# Designing an antibody against 50S ribosomal protein L5

The target is 50S ribosomal protein L5: MTMSQQVAQIKKQEIRALWESNVNLKPRLDKVVVNLSVGQAGETLQKAASVLEEMCGQKPSLVSAKKSIKEFNIRKGEKIAAVVTLRGDKAVEFIKRAMVEHDFKILRRSFDNAGNVSWGVKEHINIPGMKYNPDIGIFGFEITCKIVRPGQRVRVRKIRPSRIAKTQYVTKQEAILFMEDTFKAEVVDVIEVNLY

Our starting antibody Fv, numbered sequentially along each chain, is: VH: EVQLVESGGNLVQPGGSLRLSCEVSGFTFKRNRMSWVRQAPGQGLEWLSIIYRSGTIYYAESVKDRFTISRPDSKNTLYLQMNSLRAEDTGTYFCARGSKDPPYVMAVWGQGTTVTVSS VL: DIQMTQSPSSLSASVGDRVTITCQASQDIYIFLNWYQQKPGKAPKLLIYGASNLQTGVSSKFSGSGSGTHFTLTISSLQPEDIATYYCQQYYGPEQSFGGGTKVEIK

Every structure and outcome here is a computed prediction, and none comes from a laboratory measurement.

## Light-chain Y92L + P94N

We begin with two replacements in CDR-L3. Light-chain Tyr92 rests against the target's Lys96 and Lys184, and light-chain Pro94 against its Phe104.

Predicted binding is greatly reduced, and we keep the starting design. The model cannot place this mutant reliably. Losing the aromatic surface or the proline's rigidity could be responsible, but we cannot separate the two.

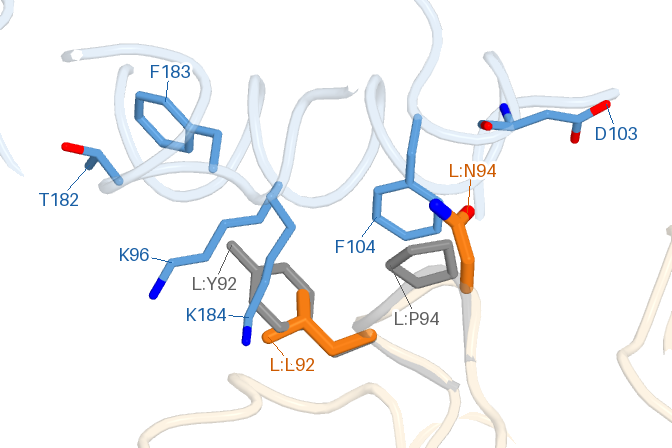
Light-chain Y92L + P94N is overlaid on the earlier pose near target Lys96, Phe104 and Lys184, with old side chains gray, new ones orange and target residues blue. In every panel, a dashed line is a polar contact in that particular model; the text goes by what most predictions agree on, which may be fewer bonds.

## Heavy-chain R53Y

In CDR-H2, heavy-chain Arg53 forms a salt bridge with the target's Glu101 and a hydrogen bond to its backbone. Here it becomes tyrosine.

Predicted affinity stays about the same, so we do not adopt the replacement. The tyrosine finds no lasting partner. However, heavy-chain Arg31 leaves the target's Tyr196, touches its Asn126 and takes over the bridge to Glu101, which probably compensates.

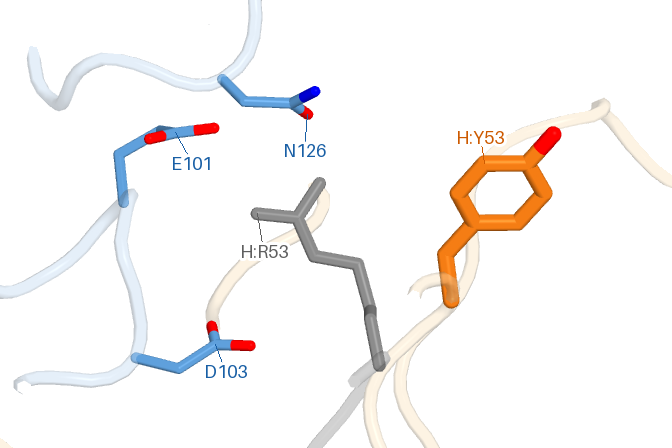
Heavy-chain R53Y is shown with target Glu101, Asp103 and Asn126.

## Light-chain G93A

Light-chain Gly93, in CDR-L3, only grazes the target's Phe104. Alanine adds a single methyl group.

With G93A, computed affinity falls sharply, and we leave the mutant behind. No dependable binding arrangement emerges. Glycine allows backbone angles that other residues resist, so the loop may need that freedom, or may simply lack room for the methyl.

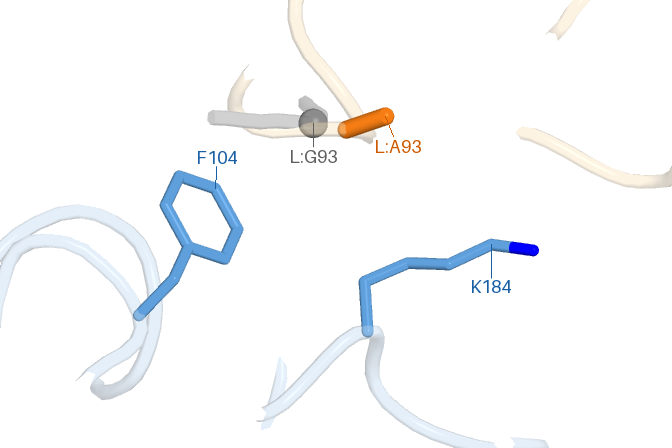
Light-chain G93A is shown with target Phe104 and Lys184.

## Light-chain Y92V + P94D

Now light-chain Tyr92, which lies against the target's Lys96 and Lys184, becomes valine. Light-chain Pro94, against the target's Phe104, becomes aspartate.

In the model, this pair makes the antibody far less sticky, so the starting design stands. Again the docking is uncertain. Valine offers less surface than tyrosine, and aspartate is a poor partner for a phenyl ring, so either could contribute.

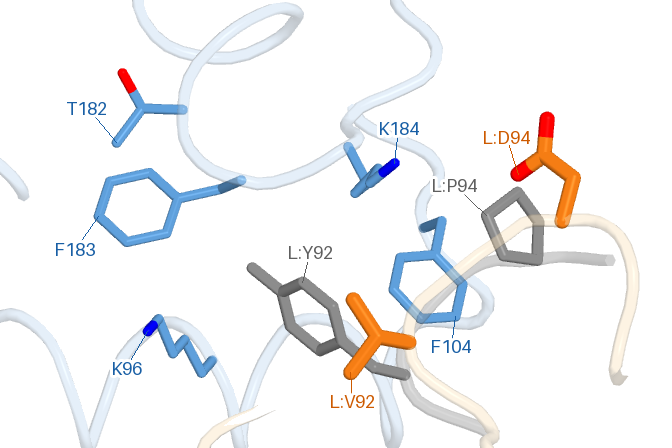
Light-chain Y92V + P94D is overlaid on the earlier pose near target Lys96, Phe104 and Lys184.

## Light-chain Y30G

Let us move to CDR-L1, where light-chain Tyr30 lies across Glu93, Lys96 and Arg97 on a target helix. Glycine removes its side chain entirely.

Predicted binding is reduced, and we keep the tyrosine. Glycine just brushes the target's Glu93, so the lost packing is a likely cause. Among other shifts, light-chain Asp28 ends up near that like-charged glutamate, and light-chain Gln27 loses its hydrogen bond to the target's Lys184.

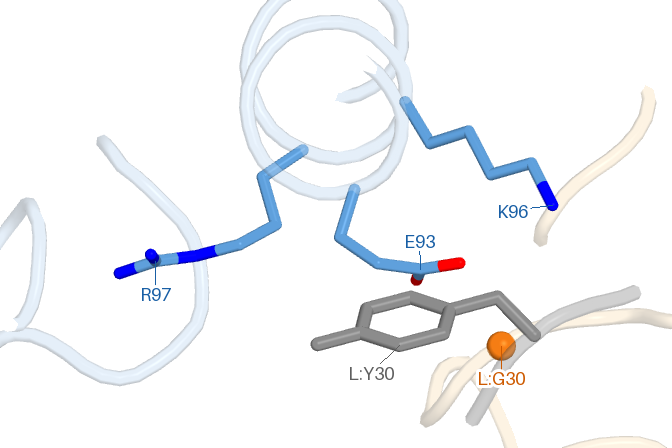
Light-chain Y30G is shown with target Glu93, Lys96 and Arg97.

## Heavy-chain G55A

Heavy-chain Gly55, in CDR-H2, has no consistent contact with the target. We look at alanine here.

The mutant roughly retains the predicted affinity of the best design so far and is not carried forward. Alanine only skims the target's Glu192, apparently too lightly to matter.

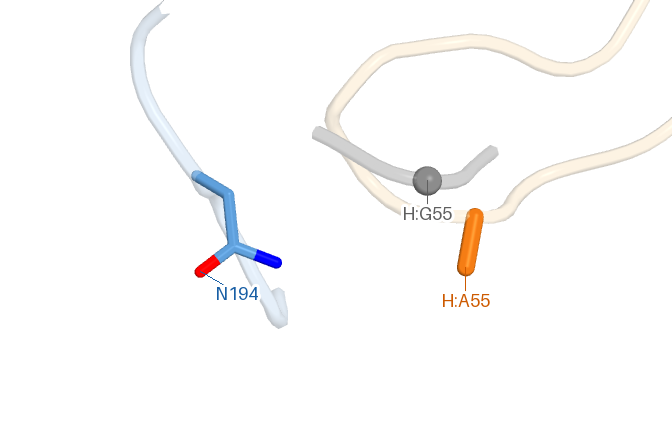
Heavy-chain G55A is shown with target Asn194.

## Heavy-chain I57L

Heavy-chain Ile57, also in CDR-H2, likewise makes no persistent contact. Leucine is the same size but branches farther from the backbone.

Under I57L, computed affinity goes up, and this becomes the best design so far. Leucine has no stable partner either, and light-chain Tyr30 loses its packing against the target's Arg97. The contacts do not explain the gain.

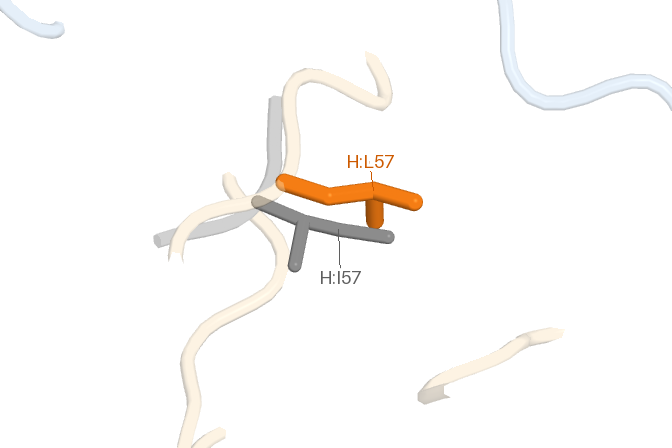
Heavy-chain I57L is shown, with no target residue close enough to draw.

## Light-chain Y30R

We return to light-chain Tyr30, which now rests on the target's Glu93 and Lys96, and consider arginine.

The modelled antibody becomes much less sticky, so tyrosine stays. The prediction settles on no trustworthy pose. Arginine could in principle pair with the target's Glu93, but it gives up the ring and brings positive charge near Lys96 and Arg97, which may outweigh that attraction.

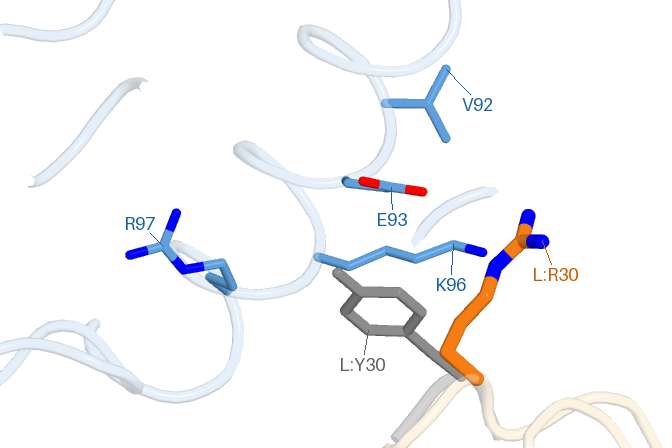
Light-chain Y30R is overlaid on the earlier pose near target Glu93, Lys96 and Arg97.

## Heavy-chain Y58N + light-chain F32L

Heavy-chain Tyr58, in CDR-H2, packs against and hydrogen-bonds to the target's Lys105 and Glu186. Light-chain Phe32, in CDR-L1, touches the target's Lys96, Arg97, Val100 and Pro128. Both become smaller.

Predicted binding improves, and both replacements join I57L in the best design so far. The asparagine hardly reaches its old partners, while the leucine keeps all but Arg97. Heavy-chain Tyr104 gains a hydrogen bond to the backbone of the target's Asn126. Light-chain Asp28 gains a backbone hydrogen bond with the target's Lys96, and light-chain Ile2 meets its Lys184.

Meanwhile, heavy-chain Arg53 lets go of the target's Glu101, and light-chain Tyr30 of its Lys96. The smaller side chains may let the antibody settle differently, but we cannot credit either alone.

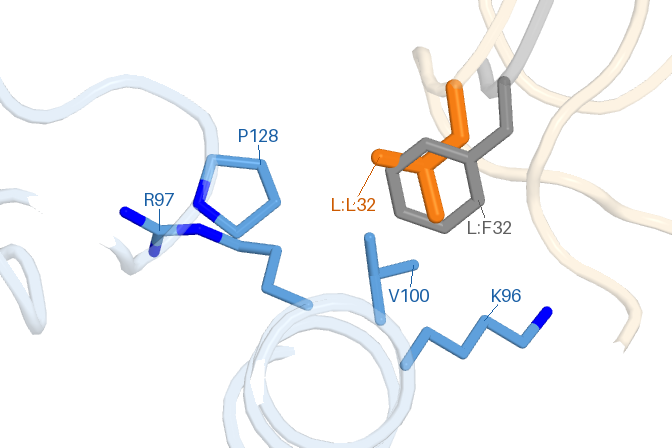
Light-chain F32L is shown with target Lys96, Arg97, Val100 and Pro128.

## Heavy-chain Y104F

Heavy-chain Tyr104, in CDR-H3, sits against the target's Val100, Asn126 and Pro128 and makes that hydrogen bond to Asn126. Phenylalanine lacks only the hydroxyl.

Predicted affinity diminishes against the best design so far, and we keep tyrosine. The ring still touches Val100 and Pro128, but both interactions with Asn126 disappear. Hydrogen bonds gained by heavy-chain Arg53 and light-chain Tyr92 evidently do not compensate, which suggests the hydroxyl is a useful anchor.

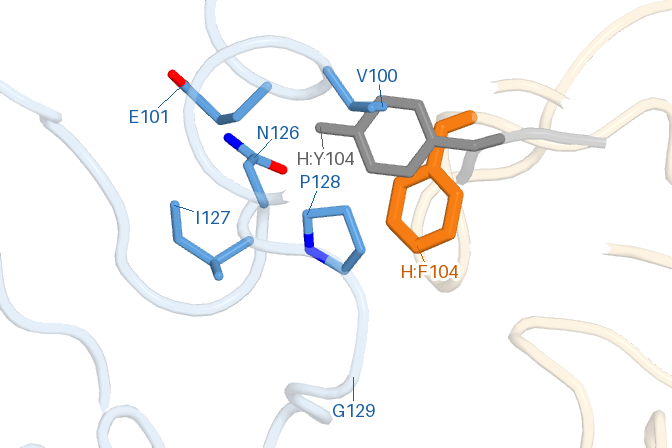
Heavy-chain Y104F is shown with target Val100, Asn126 and Pro128.

## Light-chain I29W

Light-chain Ile29, in CDR-L1, makes only glancing contact with the target's Lys96. Tryptophan is much bulkier.

With I29W, computed affinity drops steeply, and the mutant is set aside. Tryptophan does reach the target's Lys96, Phe183 and Lys184, and some contacts form elsewhere. But light-chain Ile2 and Gln27 lose their hold on Lys184, and heavy-chain Tyr104 loses its hydrogen bond to the target's Asn126. The large ring probably displaces better interactions than it makes.

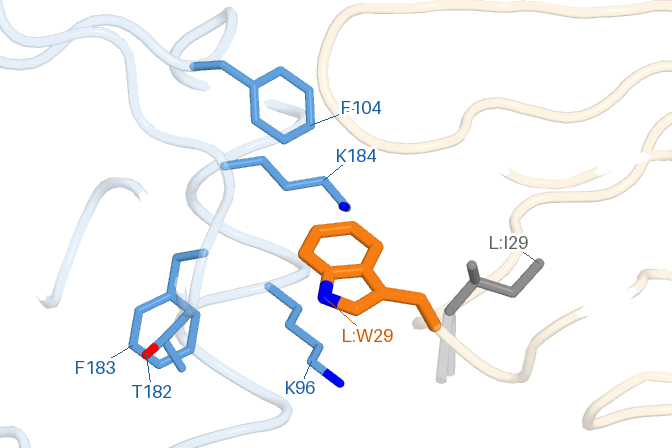
Light-chain I29W is shown with target Lys96, Phe183 and Lys184.

## Heavy-chain L57H + light-chain P94L

Heavy-chain Leu57 now sits at the fringe of the target's Lys105 and Asn194, while light-chain Pro94 nestles against its Phe104 and Lys184. They become histidine and leucine, respectively.

The model makes this mutant far less sticky, and neither replacement is kept. It yields no convincing complex. Every mutant that replaces light-chain Pro94 has fared this way, hinting that the proline shapes CDR-L3, though each carries a second replacement.

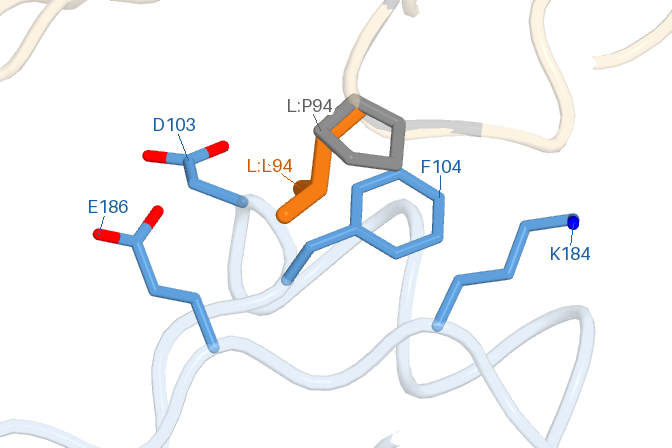
Light-chain P94L is overlaid on the earlier pose near target Phe104 and Lys184.

## Light-chain Y30F

Light-chain Tyr30 at this point leans on the target's Glu93 and Arg97. Phenylalanine keeps the ring and drops the hydroxyl.

Predicted binding is essentially unchanged, and we stay with tyrosine. Phenylalanine touches the same two residues. Taken with the glycine and arginine mutants, this suggests that the ring is what matters here.

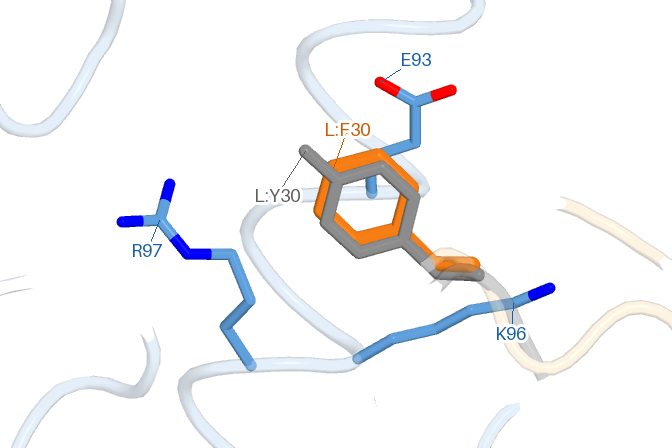
Light-chain Y30F is shown with target Glu93, Lys96 and Arg97.

## Heavy-chain Y52K

Heavy-chain Tyr52, in CDR-H2, lies against Asp103 in a target loop. Lysine swaps its ring for a flexible, positively charged side chain.

Predicted affinity improves over the best design so far, and we keep the replacement. Lysine preserves the packing and adds a salt bridge to Asp103. That charge pairing is the likely source of the gain.

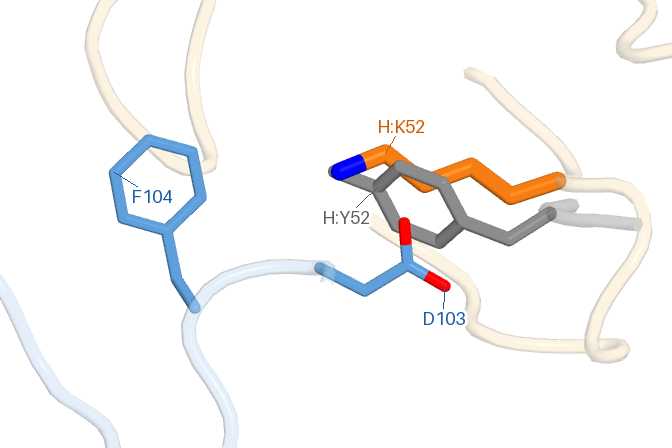
Heavy-chain Y52K is shown with target Asp103 and Phe104.

## What this target wants from a binder

The best design overall combines heavy-chain Y52K + I57L + Y58N with light-chain F32L. Its modelled interface is confident, and it is predicted to bind far better than the starting design.

Here is its sequence: VH: EVQLVESGGNLVQPGGSLRLSCEVSGFTFKRNRMSWVRQAPGQGLEWLSIIKRSGTLNYAESVKDRFTISRPDSKNTLYLQMNSLRAEDTGTYFCARGSKDPPYVMAVWGQGTTVTVSS VL: DIQMTQSPSSLSASVGDRVTITCQASQDIYILLNWYQQKPGKAPKLLIYGASNLQTGVSSKFSGSGSGTHFTLTISSLQPEDIATYYCQQYYGPEQSFGGGTKVEIK

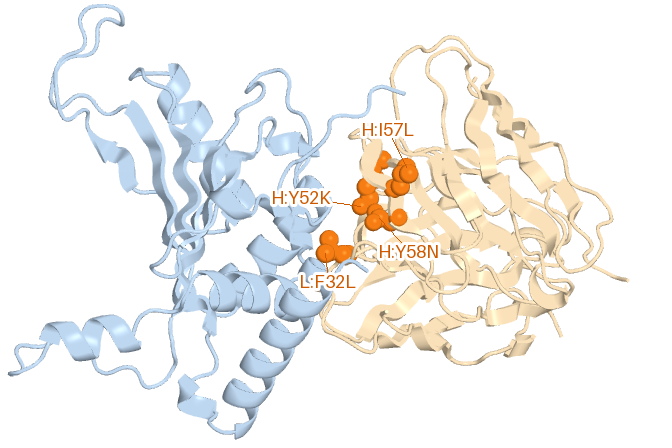
The whole final complex is shown with the target pale blue, the binder pale orange and side chains that differ from the start as orange spheres.

The predictions favor meeting the target's Asp103 with a positive charge, heavy-chain Lys52, alongside a hydrogen bond from heavy-chain Ser54. They favor hydrophobic cover on the target's Val100, supplied by light-chain Leu32 and Tyr91 and by heavy-chain Tyr104, whose hydroxyl appears to secure the target's Asn126. Heavy-chain Leu57 is preferred for reasons the contacts leave open, and heavy-chain Asn58 is supported only together with light-chain Leu32.

Along the target's helix, the models favor an aromatic ring at light-chain position 30 against Glu93 and Arg97, and they pair light-chain Asp28 with Lys96. Around the target's Phe104 and Lys184, they favor leaving light-chain Tyr92, Gly93 and Pro94 intact, although only the glycine is tested alone.

Finally, the predictions argue against tryptophan at light-chain position 29, glycine or arginine at light-chain position 30, and removing the hydroxyl of heavy-chain Tyr104.